# Side-chain swaps in an antibody Fv directed at a bacterial precorrin methylase

The starting design was an antibody Fv modelled against a bacterial precorrin methylase, lying across two helices and the neighbouring loops and strands.

Target: MIVEFGMGTSLRRGDYTEAAARAVRAALWRNSINLAEYMGVEKGDMRIEVRIACAKPEAVDVAELAGIFPYGQITFAVEKGGLDVERPEGVGKPMVMAQAALIVSLEVLQ

Starting design: VH: EVQLLESGGGLVQPGGSLRLSCAASGFTVSRYWMSWVRQAPGKGLEWVSSITAYFGDTYYADSVKGRFTISRDNSKNTLYLQMNSLRAEDTAVYYCARYVIGVGSNKTYSDVWGQGTTVTVSS VL: QAVLTQPASLSASPGASASLTCTLRSGIRVGGYNIYWYQQKPGSPPQYLLRYYSDSDKQQGSGVPSRFSGSKDASANAGILLISGLQSEDEADYYCMIFHGTDAVFGGGTKLTVL

The two are predicted to dock like this:
Amino acid sequence: MIVEFGMGTSLRRGDYTEAAARAVRAALWRNSINLAEYMGVEKGDMRIEVRIACAKPEAVDVAELAGIFPYGQITFAVEKGGLDVERPEGVGKPMVMAQAALIVSLEVLQ
Amino acid sequence: EVQLLESGGGLVQPGGSLRLSCAASGFTVSRYWMSWVRQAPGKGLEWVSSITAYFGDTYYADSVKGRFTISRDNSKNTLYLQMNSLRAEDTAVYYCARYVIGVGSNKTYSDVWGQGTTVTVSS
Amino acid sequence: QAVLTQPASLSASPGASASLTCTLRSGIRVGGYNIYWYQQKPGSPPQYLLRYYSDSDKQQGSGVPSRFSGSKDASANAGILLISGLQSEDEADYYCMIFHGTDAVFGGGTKLTVL
């Protein structure tokens, strides 16, 4: 089991799914390629649990996030977290931050 | 309403080029995994190329690598397939598709396929 | 060896059940894959039916009747599409698909005839 972390933002749009997507991207490329090559397994055999933390978990569309992954079996968990920064005078959308953890394991068949 | 409409098919000589277009409505193309899938006359489905959500990583079937290029224009909400060095075996109906990606969730969603555009490669 | 193998044809009677198989080649194991199923009628694009990974991780396509269901046969290294209560409109070509590496790989398709 390998865990990789990432952080992403949506400073202009205040888009929680966009921030989550950037967080996942930050974690994904380092881990998934090297693990498959090191373990000698096909990338399709990897199970990936994606944990997302942001201020509005309900605003995250996991179906859009699934399209980022070119391989593997993906599950999502979205929970409260993040570190949004309000705009001055409370005008407009907040500057949104999301965190991601990718938990990578091999599929174990019985 | 979610729709995909392919265009740009036609008759072309071997070695020629063609660019297929796929206009999307009802959703944002850059937010989904999009692909081209083809079907030769009387044959099965063959995946051709994909482009990933958000970051636009591209993947190709071995049969088309180096000859075909998938791309998208987010301002026009349109997916493209540039086909170069065409061969007779590239003759097919070409479908644009938004794939359903396996997620461990309770949400129900479906892929979306266009009606297809026909490419014929013949002397 | 093809990644996915489907029988070319299958016949069944109205009201009966049809079991369509999608066999993965040796070296890859069905237990690790989402199995996607599509229906295609003549002159039409394919339509998504369902995805099956396990009994707790599966998805029915929008508007797809519950008489369509997925499963796996680990001993045969195969995904299964079960169509119960066959109707004449179920006569079609059926394709399985998996994401294998970065590729979307289709089986060769099964022509289901309802007689």
């Amino acid at each position: 089991m390998i865990v990789e972390f990432g952080m992403g933002t949506s400073l202009r749009r205040g888009d929680y799914t966009e921030a989550a997507a950037r967080a996942v991207r930050a974690a994904l490329w380092r881990n998934s390629i090297n693990l498959a090559e090191y373990m000698g397994v096909e990338k399709g055999d990897m199970r990936i649990e994606v944990r997302i933390a942001c201020a509005k978990p309900e605003a995250v569309d996991v179906a859009e996030l699934a399209g980022i992954f070119p391989y593997g079996q993906i599950t999502f968990a979205v929970e409260k977290g993040g570190l949004d920064v309000e705009r001055p005078e409370g005008v407009g959308k907040p500057m949104v931050m999301a965190q991601a953890a990718l938990i990578v394991s091999l599929e174990v068949l019985q | 309403e979610v729709q995909l409409l392919e265009s740009g098919g036609g008759l072309v000589q071997p070695g020629g080029s063609l660019r297929l277009s796929c206009a999307a409505s009802g959703f944002t193309v850059s937010r989904y995994w999009m692909s081209w899938v083809r079907q030769a006359p009387g044959k099965g489905l063959e995946w051709v190329s994909s482009i990933t959500a958000y970051f636009g990583d591209t993947y190709y079937a071995d049969s088309v690598k180096g000859r075909f290029t998938i791309s998208r224009d987010n301002s026009k909400n349109t997916l493209y397939l540039q086909m170069n060095s065409l061969r007779a075996e590239d003759t097919a109906v070409y479908y644009c598709a938004r794939y359903v990606i396996g997620v461990g969730s309770n949400k129900t969603y479906s892929d979306v396929w266009g009606q297809g555009t026909t490419v014929t490669v013949s002397s | 060896q093809a990644v996915l193998t489907q029988p070319a044809s299958l016949s069944a009677s109205p009201g009966a059940s049809a079991s369509l198989t999608c066999t993965l080649r040796s070296g890859i194991r069905v237990g690790g894959y989402n199995i996607y199923w599509y229906q295609q009628k003549p002159g039409s694009p394919p339509q998504y039916l369902l995805r099956y990974y396990s009994d707790s991780d599966k998805q029915q396509g929008s508007g797809v009747p519950s008489r369509f269901s997925g499963s796996k046969d680990a001993s045969a290294n195969a995904g299964i599409l079960l169509i119960s209560g066959l109707q004449s409109e179920d006569e079609a070509d059926y394709y399985c698909m998996i994401f294998h590496g970065t590729d979307a790989v289709f089986g060769g398709g099964t022509k289901l005839t309802v007689l």

Numbering is sequential along each chain, and binder residues are marked heavy or light. Heavy Tyr54 and Phe55 rested on the helices around target Ala21 and Ile68, flanked by salt bridges from heavy Arg31 to target Asp15 and Glu64, and from heavy Asp57 to target Arg25. CDR-H3 paired with the backbone of target Ile74, while the light chain met target Glu42, Gly44, Arg47 and Gln73. All structures and binding effects were predicted by computer, not measured in a laboratory.

Each mutant was made from, and compared with, the best design so far, called the reference.

## 1. Heavy tryptophan 33 to phenylalanine

Heavy Trp33, in CDR-H1, lay against target Gly67 and Pro70. The swap raised predicted affinity, and the mutant became the reference. Phenylalanine kept the same contacts, which left the gain unexplained but suggested that the larger ring was unnecessary.

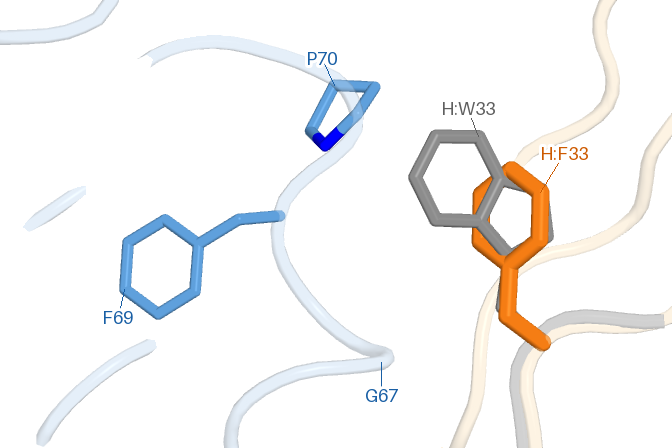
Heavy tryptophan 33 (gray) to phenylalanine (orange), with target Gly67, Phe69 and Pro70 (blue). Only one of the repeated predictions is pictured each time, with dashes for its possible hydrogen bonds; some don't hold up in repeat predictions, and the text doesn't count them.

## 2. Heavy phenylalanine 55 to asparagine

Heavy Phe55, in CDR-H2, covered target Ala21, Arg25 and Ile68. The mutant underperformed the reference in predicted binding. Asparagine only grazed target Arg25, Leu28 and Ile68, and the neighbouring heavy Asp57 salt bridge disappeared. A small polar amide probably covered this largely nonpolar patch poorly.

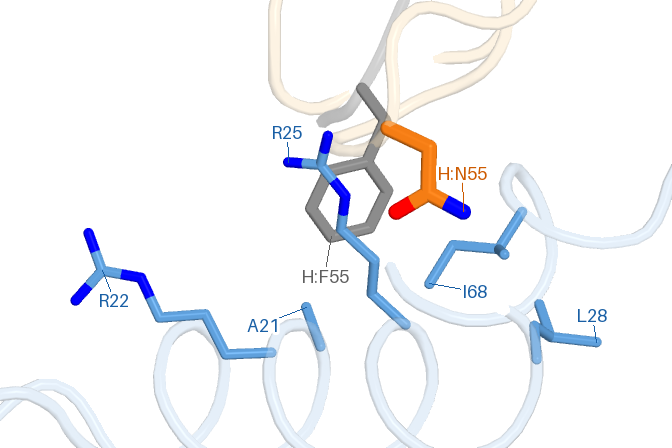
Heavy phenylalanine 55 to asparagine, with target Ala21, Arg25, Leu28 and Ile68.

## 3. Heavy phenylalanine 33 to lysine and heavy asparagine 106 to serine

Heavy Phe33 touched target Gly67 and Pro70; heavy Asn106, in CDR-H3, had no consistent partner. Predicted binding grew stronger, and both swaps were carried forward. Lysine preserved the packing and hydrogen-bonded to the target Pro70 backbone, while serine remained unengaged. Light Gly32 and Asn34 gained hydrogen bonds to target Asp45. Lysine's nonpolar stem and donor tip plausibly suited the site, although this mutant did not separate the swaps.

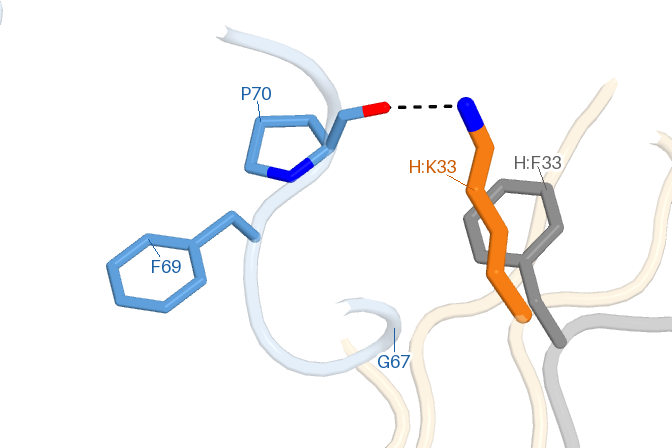
Heavy phenylalanine 33 to lysine, with target Gly67, Phe69 and Pro70.

## 4. Light asparagine 34 to glutamate

Light Asn34, in CDR-L1, hydrogen-bonded to target Asp45 and Gln73. The mutant was a weaker predicted binder and was set aside. Glutamate merely leaned on target Gln73, and nearby hydrogen bonds from light Gly32 and light Asp57 vanished. A carboxylate lacks the amide's donor group and was probably repelled by target Asp45.

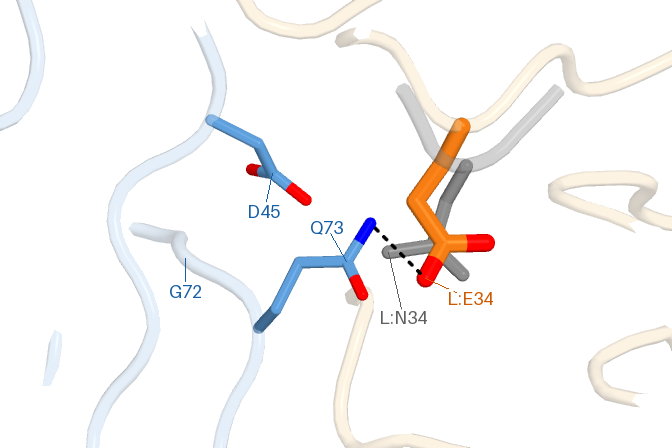
Light asparagine 34 to glutamate, with target Asp45, Gly72 and Gln73.

## 5. Heavy phenylalanine 55 to leucine

Leucine replaced the ring that lay over target Ala21, Arg25 and Ile68. Binding dropped sharply, according to the model. The complex could not be placed reliably, so no new contacts could be assigned. Hydrophobicity alone apparently did not substitute for phenylalanine's size and flat shape.

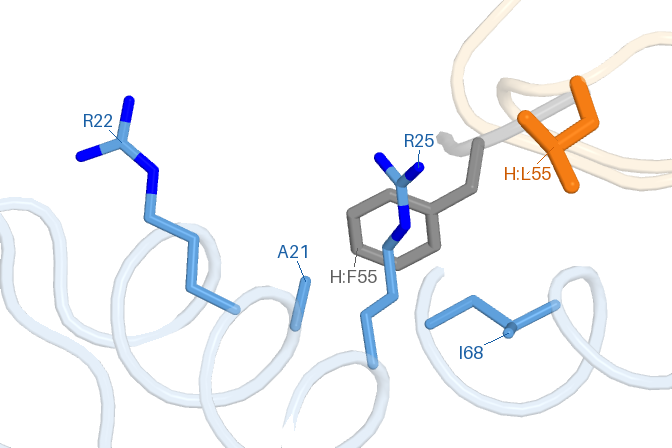
Heavy phenylalanine 55 to leucine, with target Ala21, Arg22, Arg25 and Ile68.

## 6. Heavy serine 106 to leucine and heavy lysine 107 to leucine

In CDR-H3, heavy Ser106 made no lasting contact, and heavy Lys107 brushed target Val62 and Ala63. Against the reference, the mutant lost on predicted affinity. Heavy Leu106 met target Gln73, while heavy Leu107 reached target Ala66, Phe69 and Tyr71 and the Gly72 backbone. However, CDR-H1 gave up packing against target Glu64 and its salt bridge to Asp15, which may have outweighed the additions.

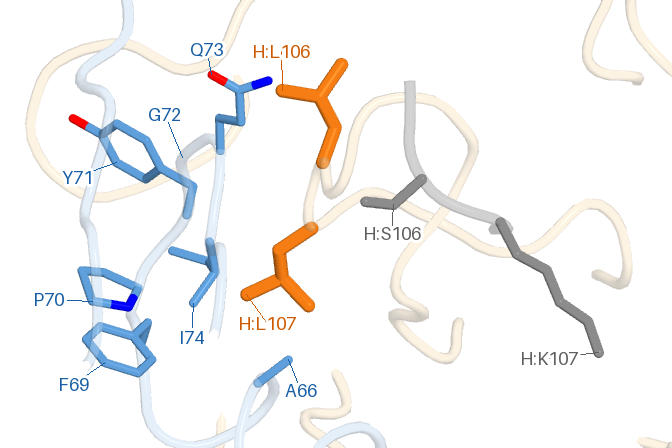
Heavy serine 106 and lysine 107 each to leucine, with target Ala66, Phe69, Tyr71 and Gln73, and the old binder overlaid on the new pose.

## 7. Heavy tyrosine 54 to lysine

Heavy Tyr54, in CDR-H2, contacted target Ala21, Glu64 and Ile68 and hydrogen-bonded to that glutamate. The swap greatly lowered predicted affinity. Lysine scarcely reached target Arg25 and Glu64, and the binder shifted, losing contacts to target Ile68, Pro70 and Phe76 while forming others. The tyrosine had probably anchored the pose.

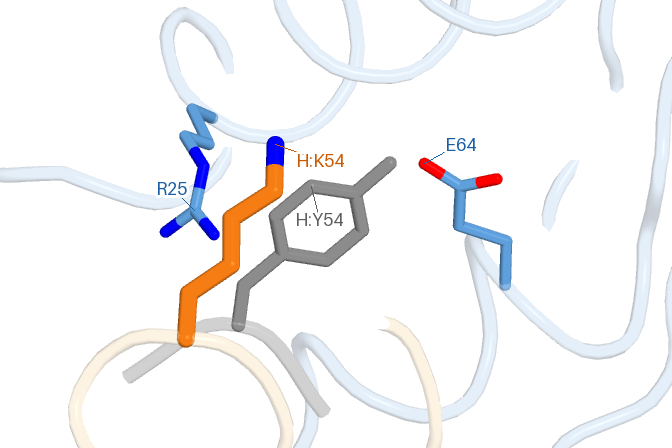
Heavy tyrosine 54 to lysine, with target Arg25 and Glu64, and the old binder overlaid on the new pose.

## 8. Heavy lysine 107 to serine and light glycine 32 to arginine

Heavy Lys107 skimmed target Val62 and Ala63; light Gly32, in CDR-L1, paired with the target Asp45 backbone. The binder carrying both swaps underperformed the reference in modelled binding. Arginine kept the backbone bond, and serine grazed target Gly72 and Gln73. CDR-H3 gained some contacts, but heavy Val103 left target Phe76 and heavy Tyr109 left target Ala63. This rearrangement may have been costly, though neither swap was isolated.

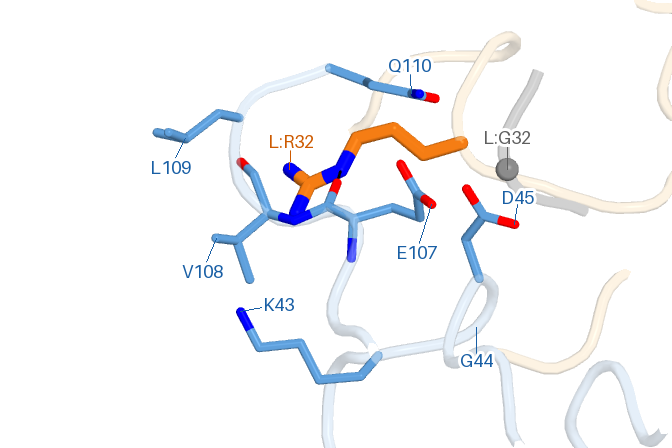
Light glycine 32 to arginine, with target Lys43, Gly44, Asp45 and Glu107.

## 9. Heavy tyrosine 32 to histidine and light threonine 102 to proline

Heavy Tyr32, in CDR-H1, rested on target Glu64; light Thr102, in CDR-L3, brushed target Tyr71. Predicted binding strength persisted at about the same level, and the reference stood. Histidine retained faint contact with target Glu64, as did proline with target Tyr71 and nearby Pro70, consistent with small or offsetting effects.

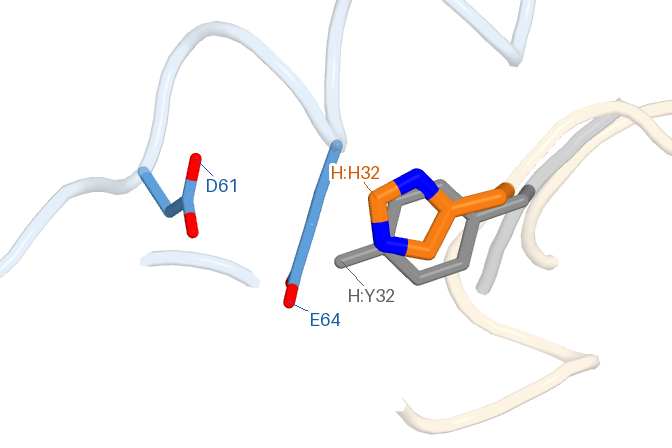
Heavy tyrosine 32 to histidine, with target Asp61 and Glu64.

## 10. Light glycine 31 to arginine and light glycine 101 to glutamate

Light Gly31, in CDR-L1, just reached target Glu107, and the backbone of light Gly101, in CDR-L3, hydrogen-bonded to target Tyr71. The mutant was computed to be a weaker binder. Arginine grazed target Gln110, while glutamate lost the hydrogen bond and sat near target Glu42. Repulsion between these acids was a plausible cause, although the arginine could have contributed.

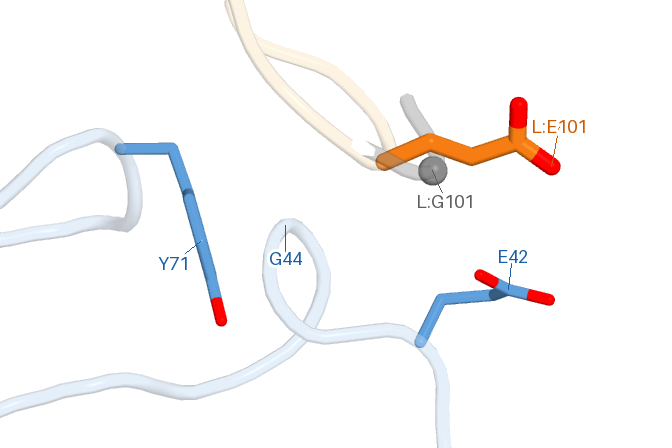
Light glycine 101 to glutamate, with target Glu42, Gly44 and Tyr71.

## 11. Heavy aspartate 57 to glutamine and light aspartate 103 to phenylalanine

Heavy Asp57, in CDR-H2, formed a salt bridge with target Arg25; light Asp103, in CDR-L3, skimmed target Pro70 and Tyr71. With both swaps, modelled binding dropped steeply. No dependable pose emerged. Removing the charge pair, adding a bulky ring, or both could have been responsible.

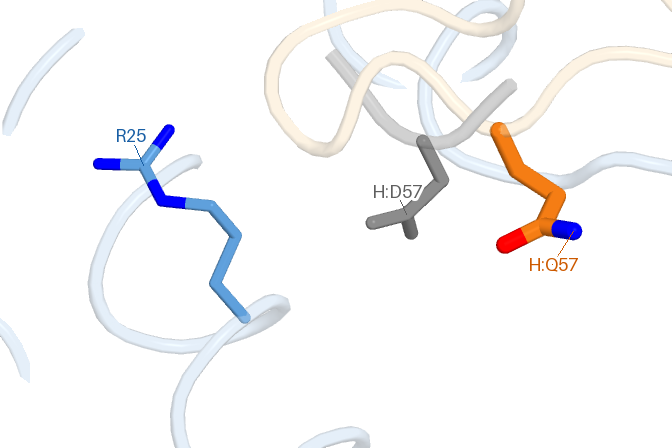
Heavy aspartate 57 to glutamine, with target Arg25.

## 12. Heavy phenylalanine 55 to tyrosine and light threonine 102 to valine

Heavy Phe55 covered target Ala21, Arg25 and Ile68, and light Thr102 lay at the edge of target Tyr71. The mutant lost heavily on predicted affinity. Tyrosine kept target Arg25 and Ile68 but not Ala21, and valine grazed target Pro70. Heavy Tyr54 lost its packing against target Glu64, and light-chain bonds to target Asp45 broke. The added hydroxyl may have fitted poorly, but the valine's share was unresolved.

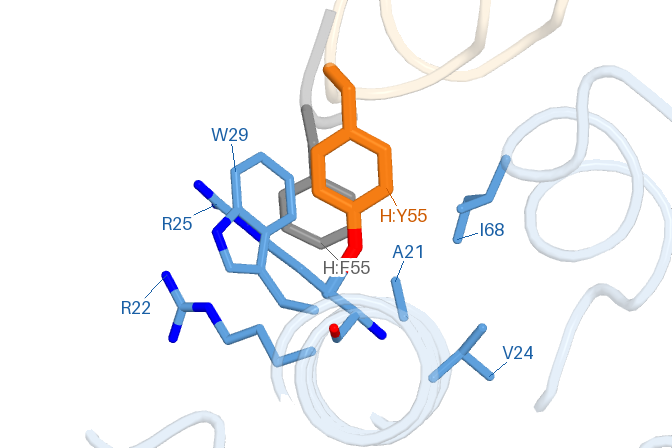
Heavy phenylalanine 55 to tyrosine, with target Ala21, Arg25, Trp29 and Ile68.

## 13. Heavy lysine 33 to phenylalanine

Heavy Lys33 lay along target Gly67 and Pro70 and bonded to the latter's backbone. Restoring phenylalanine lowered predicted affinity, so lysine stayed. The ring kept the packing without the hydrogen bond, and the light-chain bonds to target Asp45 gained in mutant 3 disappeared. Because heavy Ser106 remained, this isolated a benefit of lysine, probably arising from its amino group.

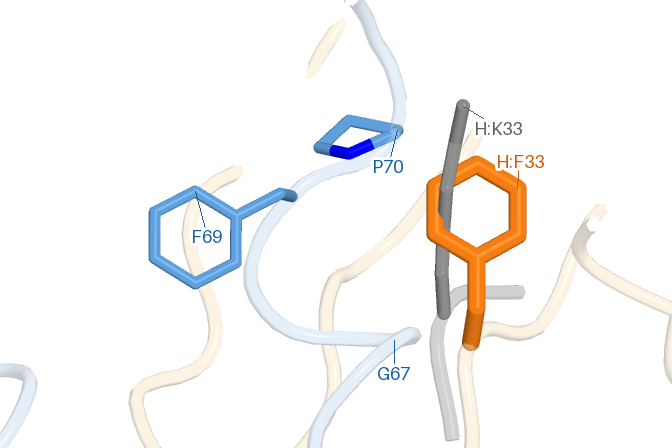
Heavy lysine 33 to phenylalanine, with target Gly67, Phe69 and Pro70.

## 14. Light isoleucine 28 to tyrosine

Light Ile28, in CDR-L1, made marginal contact with target Glu42. The mutant fell short of the reference in predicted binding. Tyrosine found no stable partner on the target, and so small a contact change did not explain the result.

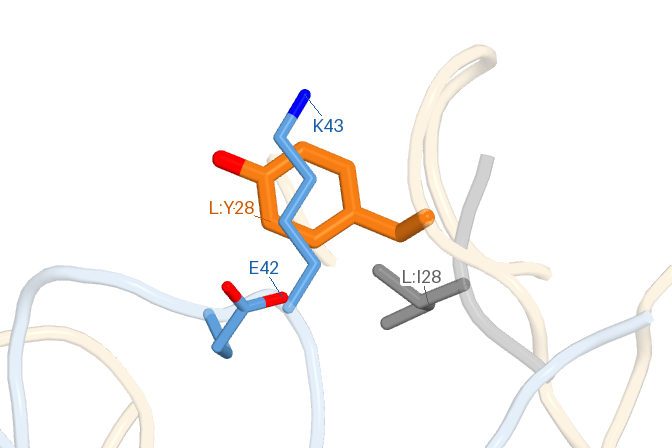
Light isoleucine 28 to tyrosine, with target Glu42 and Lys43.

## 15. Heavy tyrosine 32 to arginine and light threonine 102 to proline

Heavy Tyr32 leaned on target Glu64, and light Thr102 brushed target Tyr71. Predicted binding strength grew, and the mutant became the reference. Arginine spanned target Ala63 and Glu64, while proline stayed peripheral. Mutant 9 differed only in having histidine here, so arginine accounted for the gap between them, perhaps through its reach and positive charge beside an acidic surface. Proline's own contribution remained unknown.

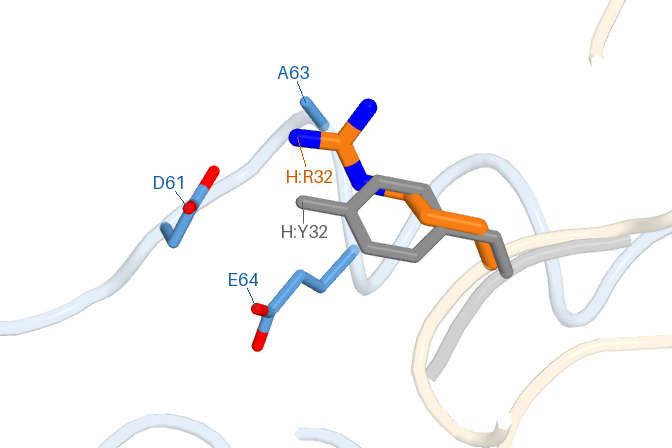
Heavy tyrosine 32 to arginine, with target Asp61, Ala63 and Glu64.

## 16. Heavy arginine 32 to tyrosine and heavy lysine 33 to glycine

Heavy Arg32 contacted target Ala63 and Glu64, and heavy Lys33 engaged target Gly67 and Pro70. The mutant was a far weaker predicted binder and was not kept. Tyrosine touched only target Glu64, glycine hardly met target Gly67, and light Gly101 lost its bond to target Tyr71. The combined loss of packing, hydrogen bonding and positive charge probably outweighed new contacts around target Pro70.

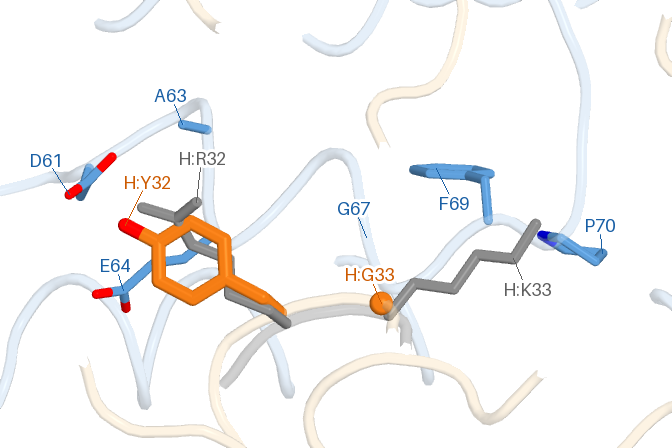
Heavy arginine 32 to tyrosine and heavy lysine 33 to glycine, with target Ala63, Glu64, Gly67 and Pro70.

## The final design and the target's preferences

Mutant 15 was the best design, with a confidently modelled interface and far better predicted binding than the start. Its retained swaps gave heavy Arg32, Lys33 and Ser106, and light Pro102.

Final design: VH: EVQLLESGGGLVQPGGSLRLSCAASGFTVSRRKMSWVRQAPGKGLEWVSSITAYFGDTYYADSVKGRFTISRDNSKNTLYLQMNSLRAEDTAVYYCARYVIGVGSSKTYSDVWGQGTTVTVSS VL: QAVLTQPASLSASPGASASLTCTLRSGIRVGGYNIYWYQQKPGSPPQYLLRYYSDSDKQQGSGVPSRFSGSKDASANAGILLISGLQSEDEADYYCMIFHGPDAVFGGGTKLTVL

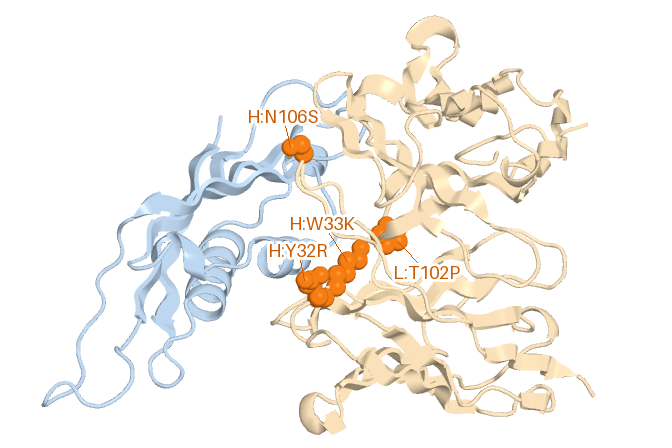
The final complex, with the target pale blue, the binder pale orange and side chains differing from the start as orange spheres.

On the target's helices, the predictions favored aromatic cover of Ala21 and Ile68: tyrosine at heavy 54, which also bonded to target Glu64, and phenylalanine at heavy 55. Complementary charges bordered these rings, with arginines at heavy 31 and 32 near target Glu64 and aspartate at heavy 57 facing target Arg25. At heavy 33, they favored lysine, which could both pack against target Pro70 and donate a hydrogen bond to its backbone. The preferred interface also kept CDR-H3 paired with target Ile74, a neutral amide at light 34 and glycine at light 101.

The predictions argued against replacing either CDR-H2 anchor ring, placing acids near target Asp45 or Glu42, and putting tyrosine at light 28. Neither mutant that replaced heavy Lys107 was favored despite its new contacts, suggesting that additions at CDR-H3 should not come at the expense of contacts along the target's Glu64 helix.